Side-chain replacements in a minibinder against an Actinomycetes transposase

The site on this Actinomycetes transposase posed a mixed chemical problem. Its helices presented leucine, alanine and valine side chains among arginines, glutamines and a histidine, with a loop alongside. A binder had to cover the nonpolar surface while leaving the charged and polar groups with partners or access to water.

Target sequence: MTLTTTRISPDWPCQVKTPGSYDWERSAAKWLRELVPARYASYPALIRHPVLLARHAQIQVQQEIRVARTALQTARADLPGLGLPESVIEHTIKLYAAEVLQLQHIARSVRAVSQALVEHNAGR

Starting 64-residue minibinder: SDLSILETLKLTDEQFDKAFELFIEQLIKDGQYEALKRNSGSVEYYLSLFEEFKNVVYKEFYAN

Structure prediction before any mutation:
């Protein structure tokens, strides 16, 4: 058995260059900006300091998970009152269920990128 | 497993986070996590894996 001492987080997003490569922080910031409302992505402090952008993205994604879970948990009670066919209701429930899992995966990737940005910033 | 999709999502946030962590660990162990990452933009792909997630929820929070 051979021990390997260097490993990139398994949660590292495919959209972001590996840490230590040239321009990986710009690549991380580009991806993180897609995860937050455009207004926040344009704030100079968040542009200048990707670690702040990553913190905001972490909060944003966690709130989106809560919204999606709430939408799903109330769907059976609420959607029939809108006059929707059962097939549309079932499809909507499946979409929100899948969205919750996708957002959870995104949250893991944001945590990995955030941690790398924090470590890089602390090493300055 | 016997859980519905809705029952699986009634967990507290903490319970759900734990179940999801275990689910990812299982995918990594099975060599399937890279496929998830490649298909991460596909809602249909996450639906196809939901049975595996339900099994993790059942084992962690309902089986004794």
């Amino acid at each position: 058995m051979t021990l390997t001492t260097t490993r990139i987080s398994p949660d590292w997003p495919c959209q972001v260059k590996t840490p230590g490569s040239y321009d990986w922080e710009r690549s991380a910031a580009k991806w993180l900006r897609e995860l937050v409302p455009a207004r926040y992505a344009s704030y100079p402090a968040l542009i200048r300091h990707p670690v702040l952008l990553a913190r905001h993205a972490q909060i944003q994604v966690q709130q989106e998970i809560r919204v999606a879970r709430t939408a799903l948990q109330t769907a059976r009670a609420d959607l029939p009152g809108l006059g929707l066919p059962e097939s549309v209701i079932e499809h909507t429930i499946k979409l929100y269920a899948a969205e919750v899992l996708q957002l959870q995966h995104i949250a893991r990737s944001v945590r990995a990128v955030s941690q790398a940005l924090v470590e890089h910033n602390a090493g300055r | 497993s016997d859980l519905s999709i809705l029952e699986t999502l009634k967990l507290t946030d903490e319970q759900f986070d734990k179940a999801f962590e275990l689910f990812i660990e299982q995918l990594i162990k099975d060599g399937q996590y890279e496929a998830l990452k490649r298909n991460s933009g596909s809602v249909e792909y996450y639906l196809s894996l939901f049975e595996e997630f339900k099994n993790v929820v059942y084992k962690e929070f309902y089986a004794n």

All structures, and every gain or loss of binding, were computed rather than measured. Each variant was made from the reference, meaning the best design up to that point, and compared with it. Replacements were always in the binder, and the residues they are described as contacting belonged to the target.

Variant 1 combined Leu11Val and Lys37Met. The backbone of Leu11 had hydrogen-bonded to target Arg69, and Lys37 to the backbone of target Pro10. Per the model, the pair probably lowered affinity, and it was dropped. Val11 kept the backbone bond, but Met37 only grazed Pro10, Trp12 and His105, so loss of the lysine's hydrogen bond was the likelier cause.

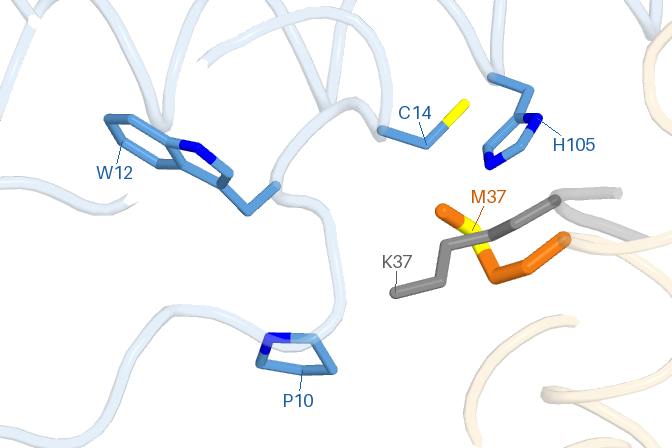
Lys37Met, with the old side chain in gray, the new one in orange, and target Pro10, Trp12, Cys14 and His105 in blue. Dashes in these pictures mark polar contacts in a single prediction; the discussion ignores those that don't recur across predictions.

Variant 2 carried Gly41Pro, at a loop residue that had brushed target Gln102, and Leu47Phe, at a helix 4 residue that had rested on Lys94 and Ala98. With these engineered in, the binder was predicted to be an essentially unchanged partner, and the reference stood. Phe47 additionally reached His91 and Leu95, while binder Tyr33 lost its hydrogen bond to His105, so gain and loss may have cancelled.

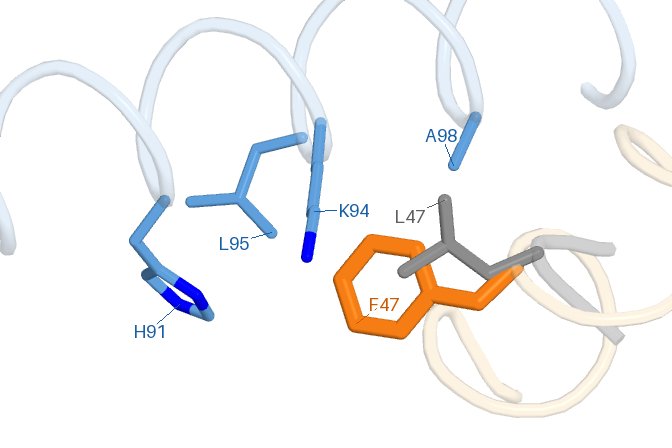
Leu47Phe beside target His91, Lys94, Leu95 and Ala98.

Variant 3 paired Ile5Val with Leu47Tyr. Ile5 had lightly touched target Ile93 and Ala97, and Leu47 had lain against Lys94 and Ala98. Per the run, the pair appeared neutral for predicted binding, and neither was kept. Val5 made no lasting contact and Tyr47 met only Lys94, suggesting that the lost contacts mattered little.

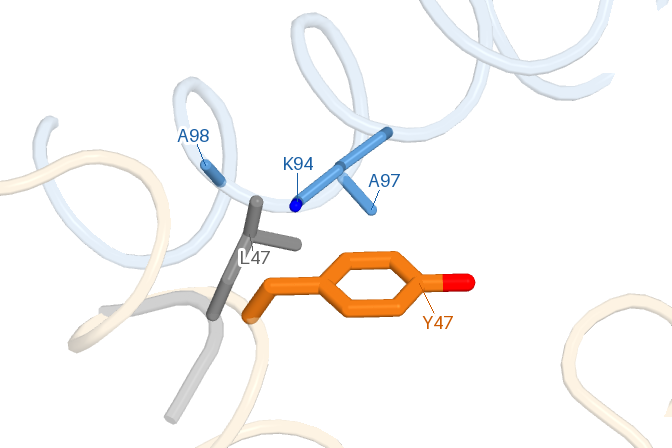
Leu47Tyr with target Lys94, Ala97 and Ala98.

Variant 4 introduced Leu6Gln and Glu21Leu. Leu6 had packed against target Leu72 and Arg76, while Glu21 had just reached Arg108. The model indicated that affinity probably fell sharply, and the reference stayed. The binder could not be placed reliably, so no contacts were available to explain the loss or assign it to either replacement.

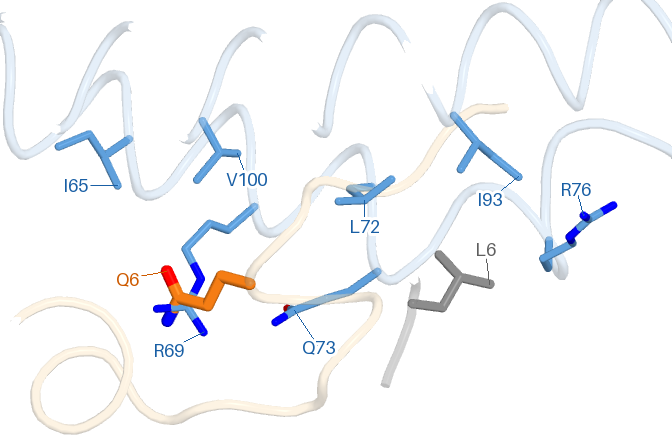
Leu6Gln, laid onto the reference pose, near target Leu72, Gln73 and Arg76.

Variant 5 made the single replacement Phe16Leu in helix 2, where the ring had contacted target Arg69, Val100 and Gln104. The target was predicted to find this binder a far tighter partner, and it became the reference. Leu16 retained Arg69 and Gln104, and binder Leu9 took over the contact with Val100, although binder Ile24 left Arg108. The smaller side chain probably let helix 1 settle more closely onto the nonpolar surface.

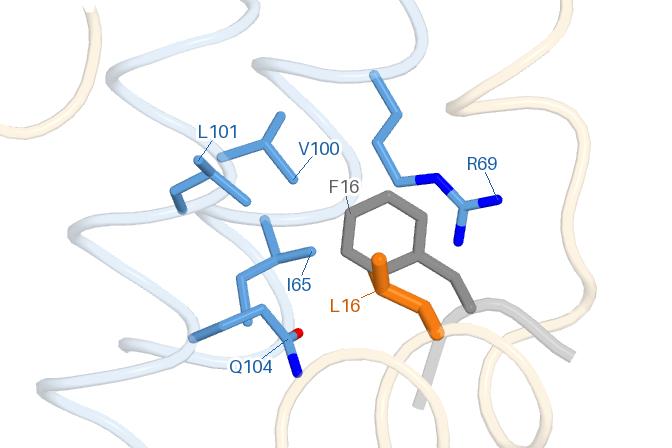
Phe16Leu among target Ile65, Arg69, Val100, Leu101 and Gln104.

Variant 6 was Tyr46Phe alone. In helix 4, Tyr46 had covered target Ala98, Leu101, Gln102 and His105 and hydrogen-bonded to the histidine. Per the run, the replacement appeared to compromise predicted binding severely, and it was discarded. Phe46 lay on Ala97, Ala98 and Leu101 in a shifted pose, with new binder contacts to Arg69 and Gln73 but losses along helix 1. Since only a hydroxyl had been removed, its bond to His105 probably helped hold the binder in register.

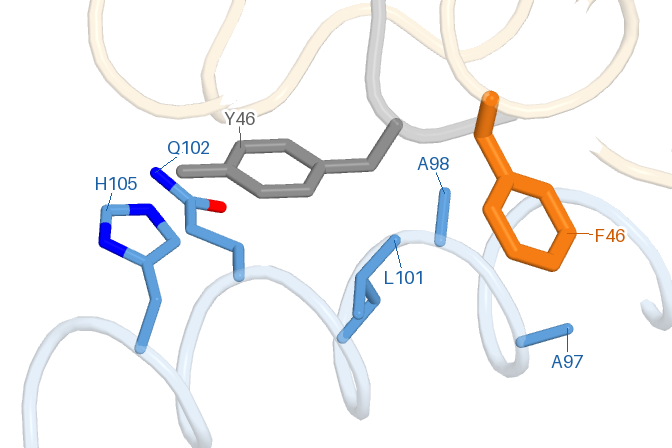
Tyr46Phe with target Ala97, Ala98, Leu101, Gln102 and His105.

Variant 7 joined Tyr33His to Tyr46Ser. Tyr33, in helix 3, had hydrogen-bonded to target Asp11, His105 and the Pro10 backbone, while Tyr46 had bonded to His105 and covered the helix beside it. Per the model, affinity probably dropped steeply, and both tyrosines were retained. No dependable pose emerged. The shorter side chains plausibly could not span the same distances, though their effects were not separated.

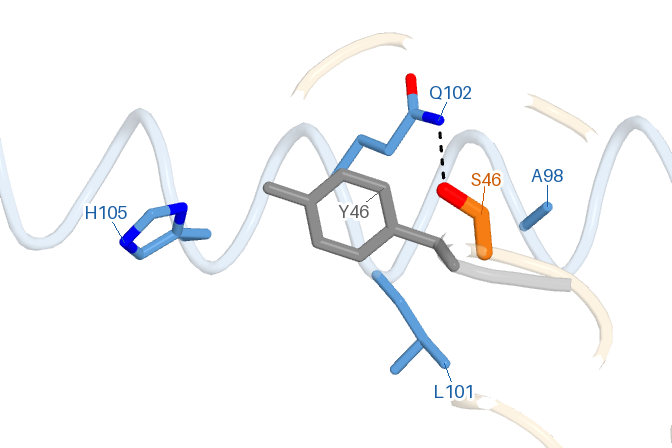
Tyr46Ser with target Ala98, Leu101, Gln102 and His105.

Variant 8 contained Leu6Glu and Asp13Leu. Leu6 had touched target Leu72, and Asp13, in helix 2, had formed salt bridges with Arg66 and Arg69. With both built in, the binder was expected to be a far looser partner, and it was set aside. Its position on the target was uncertain. Removing the carboxylate that paired with the arginines was a plausible cause, but was not tested alone.

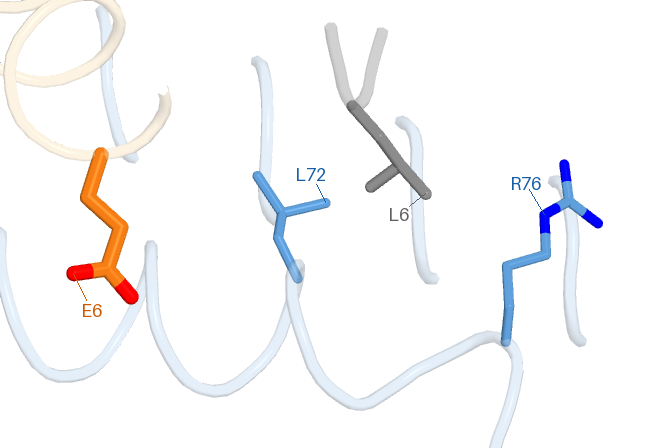
Leu6Glu, superimposed on the reference pose, beside target Leu72 and Arg76.

Variant 9 combined Ser40Lys and Tyr46Met. The loop backbone at Ser40 had hydrogen-bonded to target Gln102, and Tyr46 to His105. Per the run, modelled binding appeared to suffer greatly, leaving the reference in place. Lys40 only skimmed Gln15, and Met46 kept Ala98, Leu101 and Gln102 but not His105. Nonpolar packing apparently could not stand in for the lost hydrogen bonds.

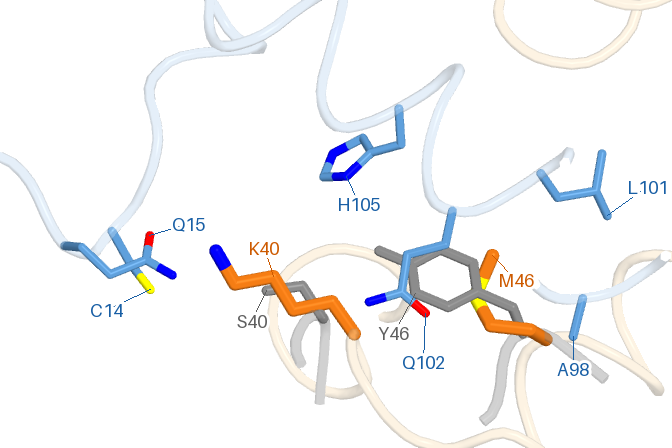
Tyr46Met and Ser40Lys with target Gln15, Ala98, Leu101, Gln102 and His105.

Variant 10 carried Leu6Met and Tyr33Met. Leu6 had rested on target Leu72, and Tyr33 had linked Pro10 and Asp11 with His105. According to the model, the pair probably reduced affinity, and it was not kept. Met6 made only glancing contact with Leu72 and Arg76, as did Met33 with Pro10. Losing the tyrosine's hydrogen bonds probably mattered, although looser packing at position 6 may have contributed.

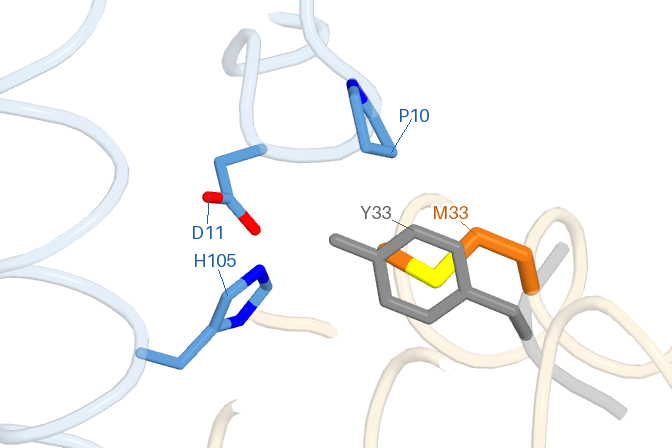
Tyr33Met near target Pro10, Asp11 and His105.

Variant 11 introduced Leu36Phe and Phe50Ala. Leu36, in helix 3, had contacted target His105, and Phe50, in helix 4, had covered Ala97 and Leu101. The target was predicted to find this a much looser partner, so the reference stood. Phe36 still met His105, but Ala50 had no persistent contact, and binder Tyr33 lost its bond to His105. A gap left by the missing ring, crowding around the histidine, or both could have been responsible.

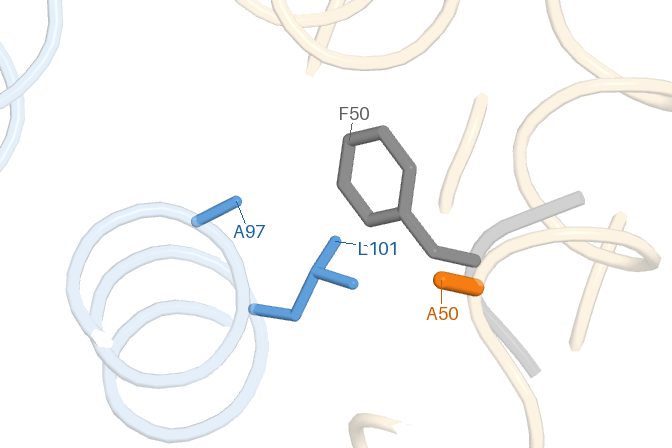
Phe50Ala opposite target Ala97 and Leu101.

Variant 12 paired Gly41Asp with Phe53Tyr. Gly41 had grazed target Gln102, and Phe53, in helix 4, had packed against Leu101. Per the run, the pair appeared to compromise computed binding heavily, and it was dropped. No trustworthy pose was found. A hydroxyl at position 53 may have been costly to bury in nonpolar surroundings, but there were no contacts to confirm this.

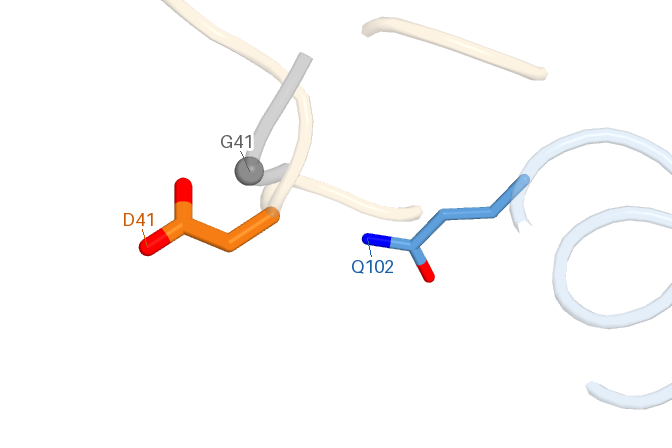
Gly41Asp beside target Gln102.

Variant 13 changed only Phe53Met, at the ring that had lain on target Leu101. Per the model, this probably lowered affinity by a wide margin, and Phe53 stayed. Met53 still touched Leu101, but binder Ile5 lost Lys94 and binder Leu9 lost Ala97 and Val100. The rigid ring therefore seemed to support helix 1 as well as touching the target.

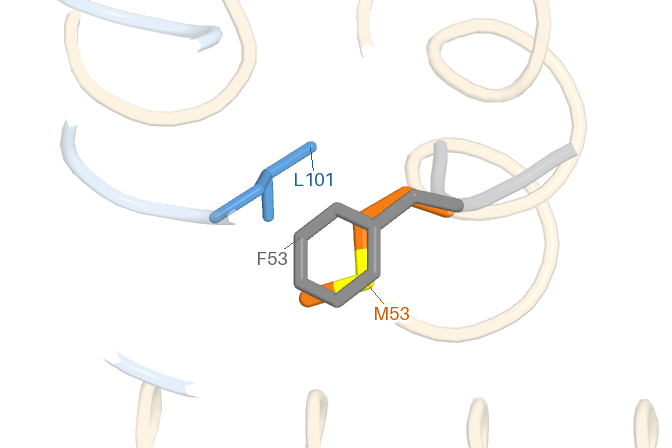
Phe53Met beside target Leu101.

Variant 14 combined Leu9Phe and Gly41Asp. Leu9, in helix 1, had contacted target Leu72, Ala97 and Val100, with a backbone hydrogen bond to Arg69, while Gly41 had brushed Gln102. With both engineered in, the binder was predicted to be a tighter partner and became the reference. Phe9 kept those contacts and added Leu101 and a backbone bond to Gln73, and binder Ile24 regained Arg108. Asp41 scarcely met the target, so fuller coverage of the nonpolar patch by Phe9 was the likelier explanation, though it was not isolated.

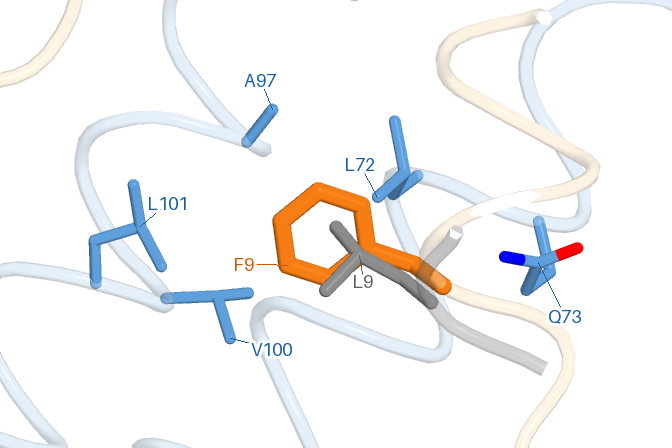
Leu9Phe among target Leu72, Gln73, Ala97, Val100 and Leu101.

Variant 15 carried Leu16Trp and Asp41Gly. Leu16 had lain against target Arg69 and Gln104, and Asp41 at the fringe of Gln102. Per the run, the pair appeared to weaken predicted binding, and neither was adopted. Trp16 contacted Arg69, Leu72 and Val100, while binder Leu6 lost Leu72 and binder Phe9 lost its backbone bonds. The bulky indole probably displaced helix 1, a cost that new salt bridges from helix 2 did not seem to repay.

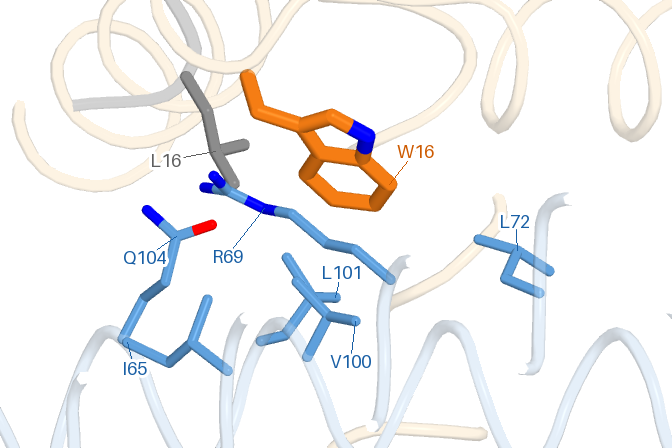
Leu16Trp with target Arg69, Leu72, Val100 and Gln104.

Variant 16 introduced Leu6Glu and Glu21Asp. Leu6 had packed against target Leu72 and Arg76, with a backbone bond to Gln73, and Glu21 had hardly reached Arg108. Per the model, the pair probably boosted affinity, and both were carried into a new reference. Glu6 preserved the leucine's contacts, added Ile93 and formed a salt bridge with Arg76, while Asp21 formed one with Arg108. Either or both charge pairs may have outweighed the contacts lost by binder Phe9 and Leu36. The result also cast suspicion on Asp13Leu in variant 8, although the background differed.

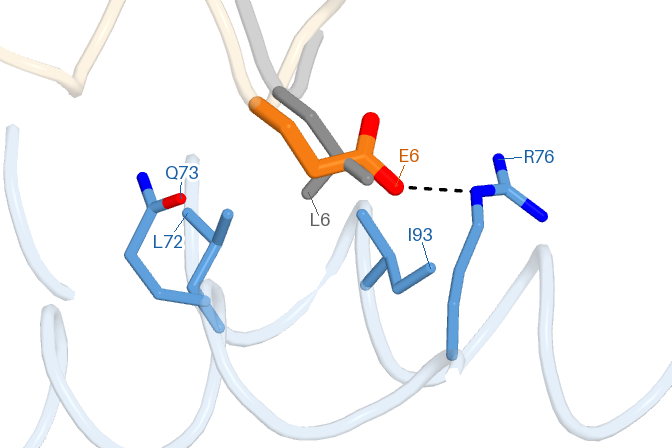
Leu6Glu with target Leu72, Gln73, Arg76 and Ile93.

Variant 17 joined Leu16Phe to Ile28Lys, both in helix 2. Leu16 had touched target Arg69 and Gln104, whereas Ile28 had had no stable partner. The target was expected to find this a looser binder, and the reference was kept. Phe16 reached Val100, but binder Glu6 lost its packing on Leu72 and Arg76 and its bond to Gln73, and Lys28 sat near the like-charged Arg108. Crowding at position 16, consistent with variant 5, and charge repulsion were both plausible causes.

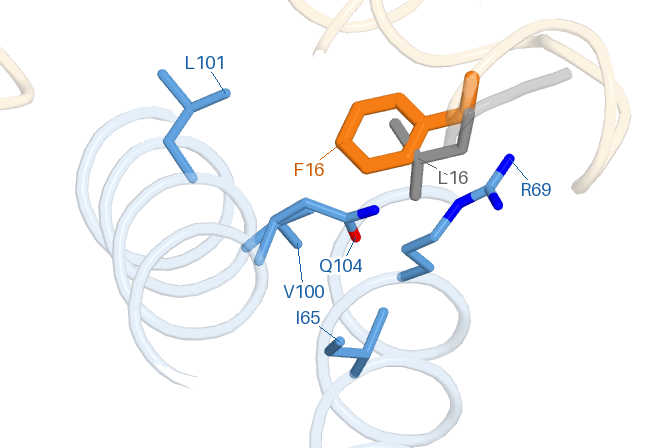
Leu16Phe among target Ile65, Arg69, Val100, Leu101 and Gln104.

The best design overall was variant 16, which differed from the start by Leu6Glu, Leu9Phe, Phe16Leu, Glu21Asp and Gly41Asp. It ranked far above the start in predicted binding, and its interface was modelled with confidence.

Final sequence: SDLSIEETFKLTDEQLDKAFDLFIEQLIKDGQYEALKRNSDSVEYYLSLFEEFKNVVYKEFYAN

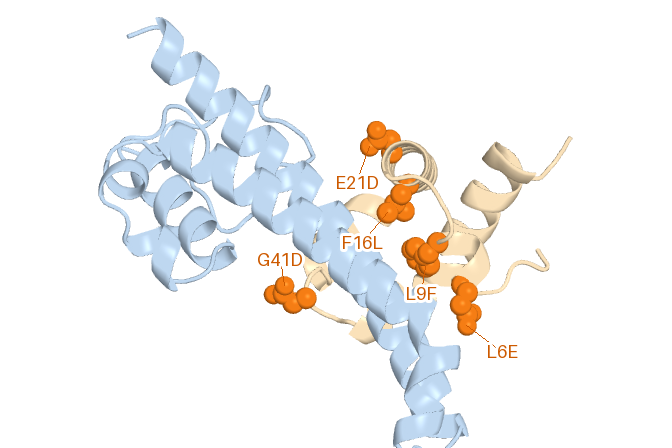
The final complex, with the target in pale blue, the binder in pale orange and the side chains that differ from the start as orange spheres.

The predictions favored a closely fitted nonpolar center over target Leu72, Ala97, Val100 and Leu101. On the binder, this meant phenylalanine at positions 9 and 53, and probably at 50, although that ring was not among the final design's contacts. Position 16 did better with leucine than with an aromatic ring. Binder Phe20 also packed broadly, from Leu101 to Arg108, but was never varied. Position 47 tolerated aromatic replacements, and no separate benefit was established for Asp41.

Around that center, the predictions favored specific polar partners: binder Tyr46 and Tyr33 for target His105, Tyr33 and Lys37 for the target loop at Pro10 and Asp11, and acidic side chains facing the arginines. Binder Glu6 paired with Arg76, Asp13 with Arg66 and Arg69, and Asp21 with Arg108, though the evidence for these acids came from paired replacements. Designs fared worse in the model when they removed the tyrosine hydroxyls, replaced Phe50 or Phe53, enlarged position 16, exchanged an arginine-facing acid for leucine, or brought a positive charge near target Arg108.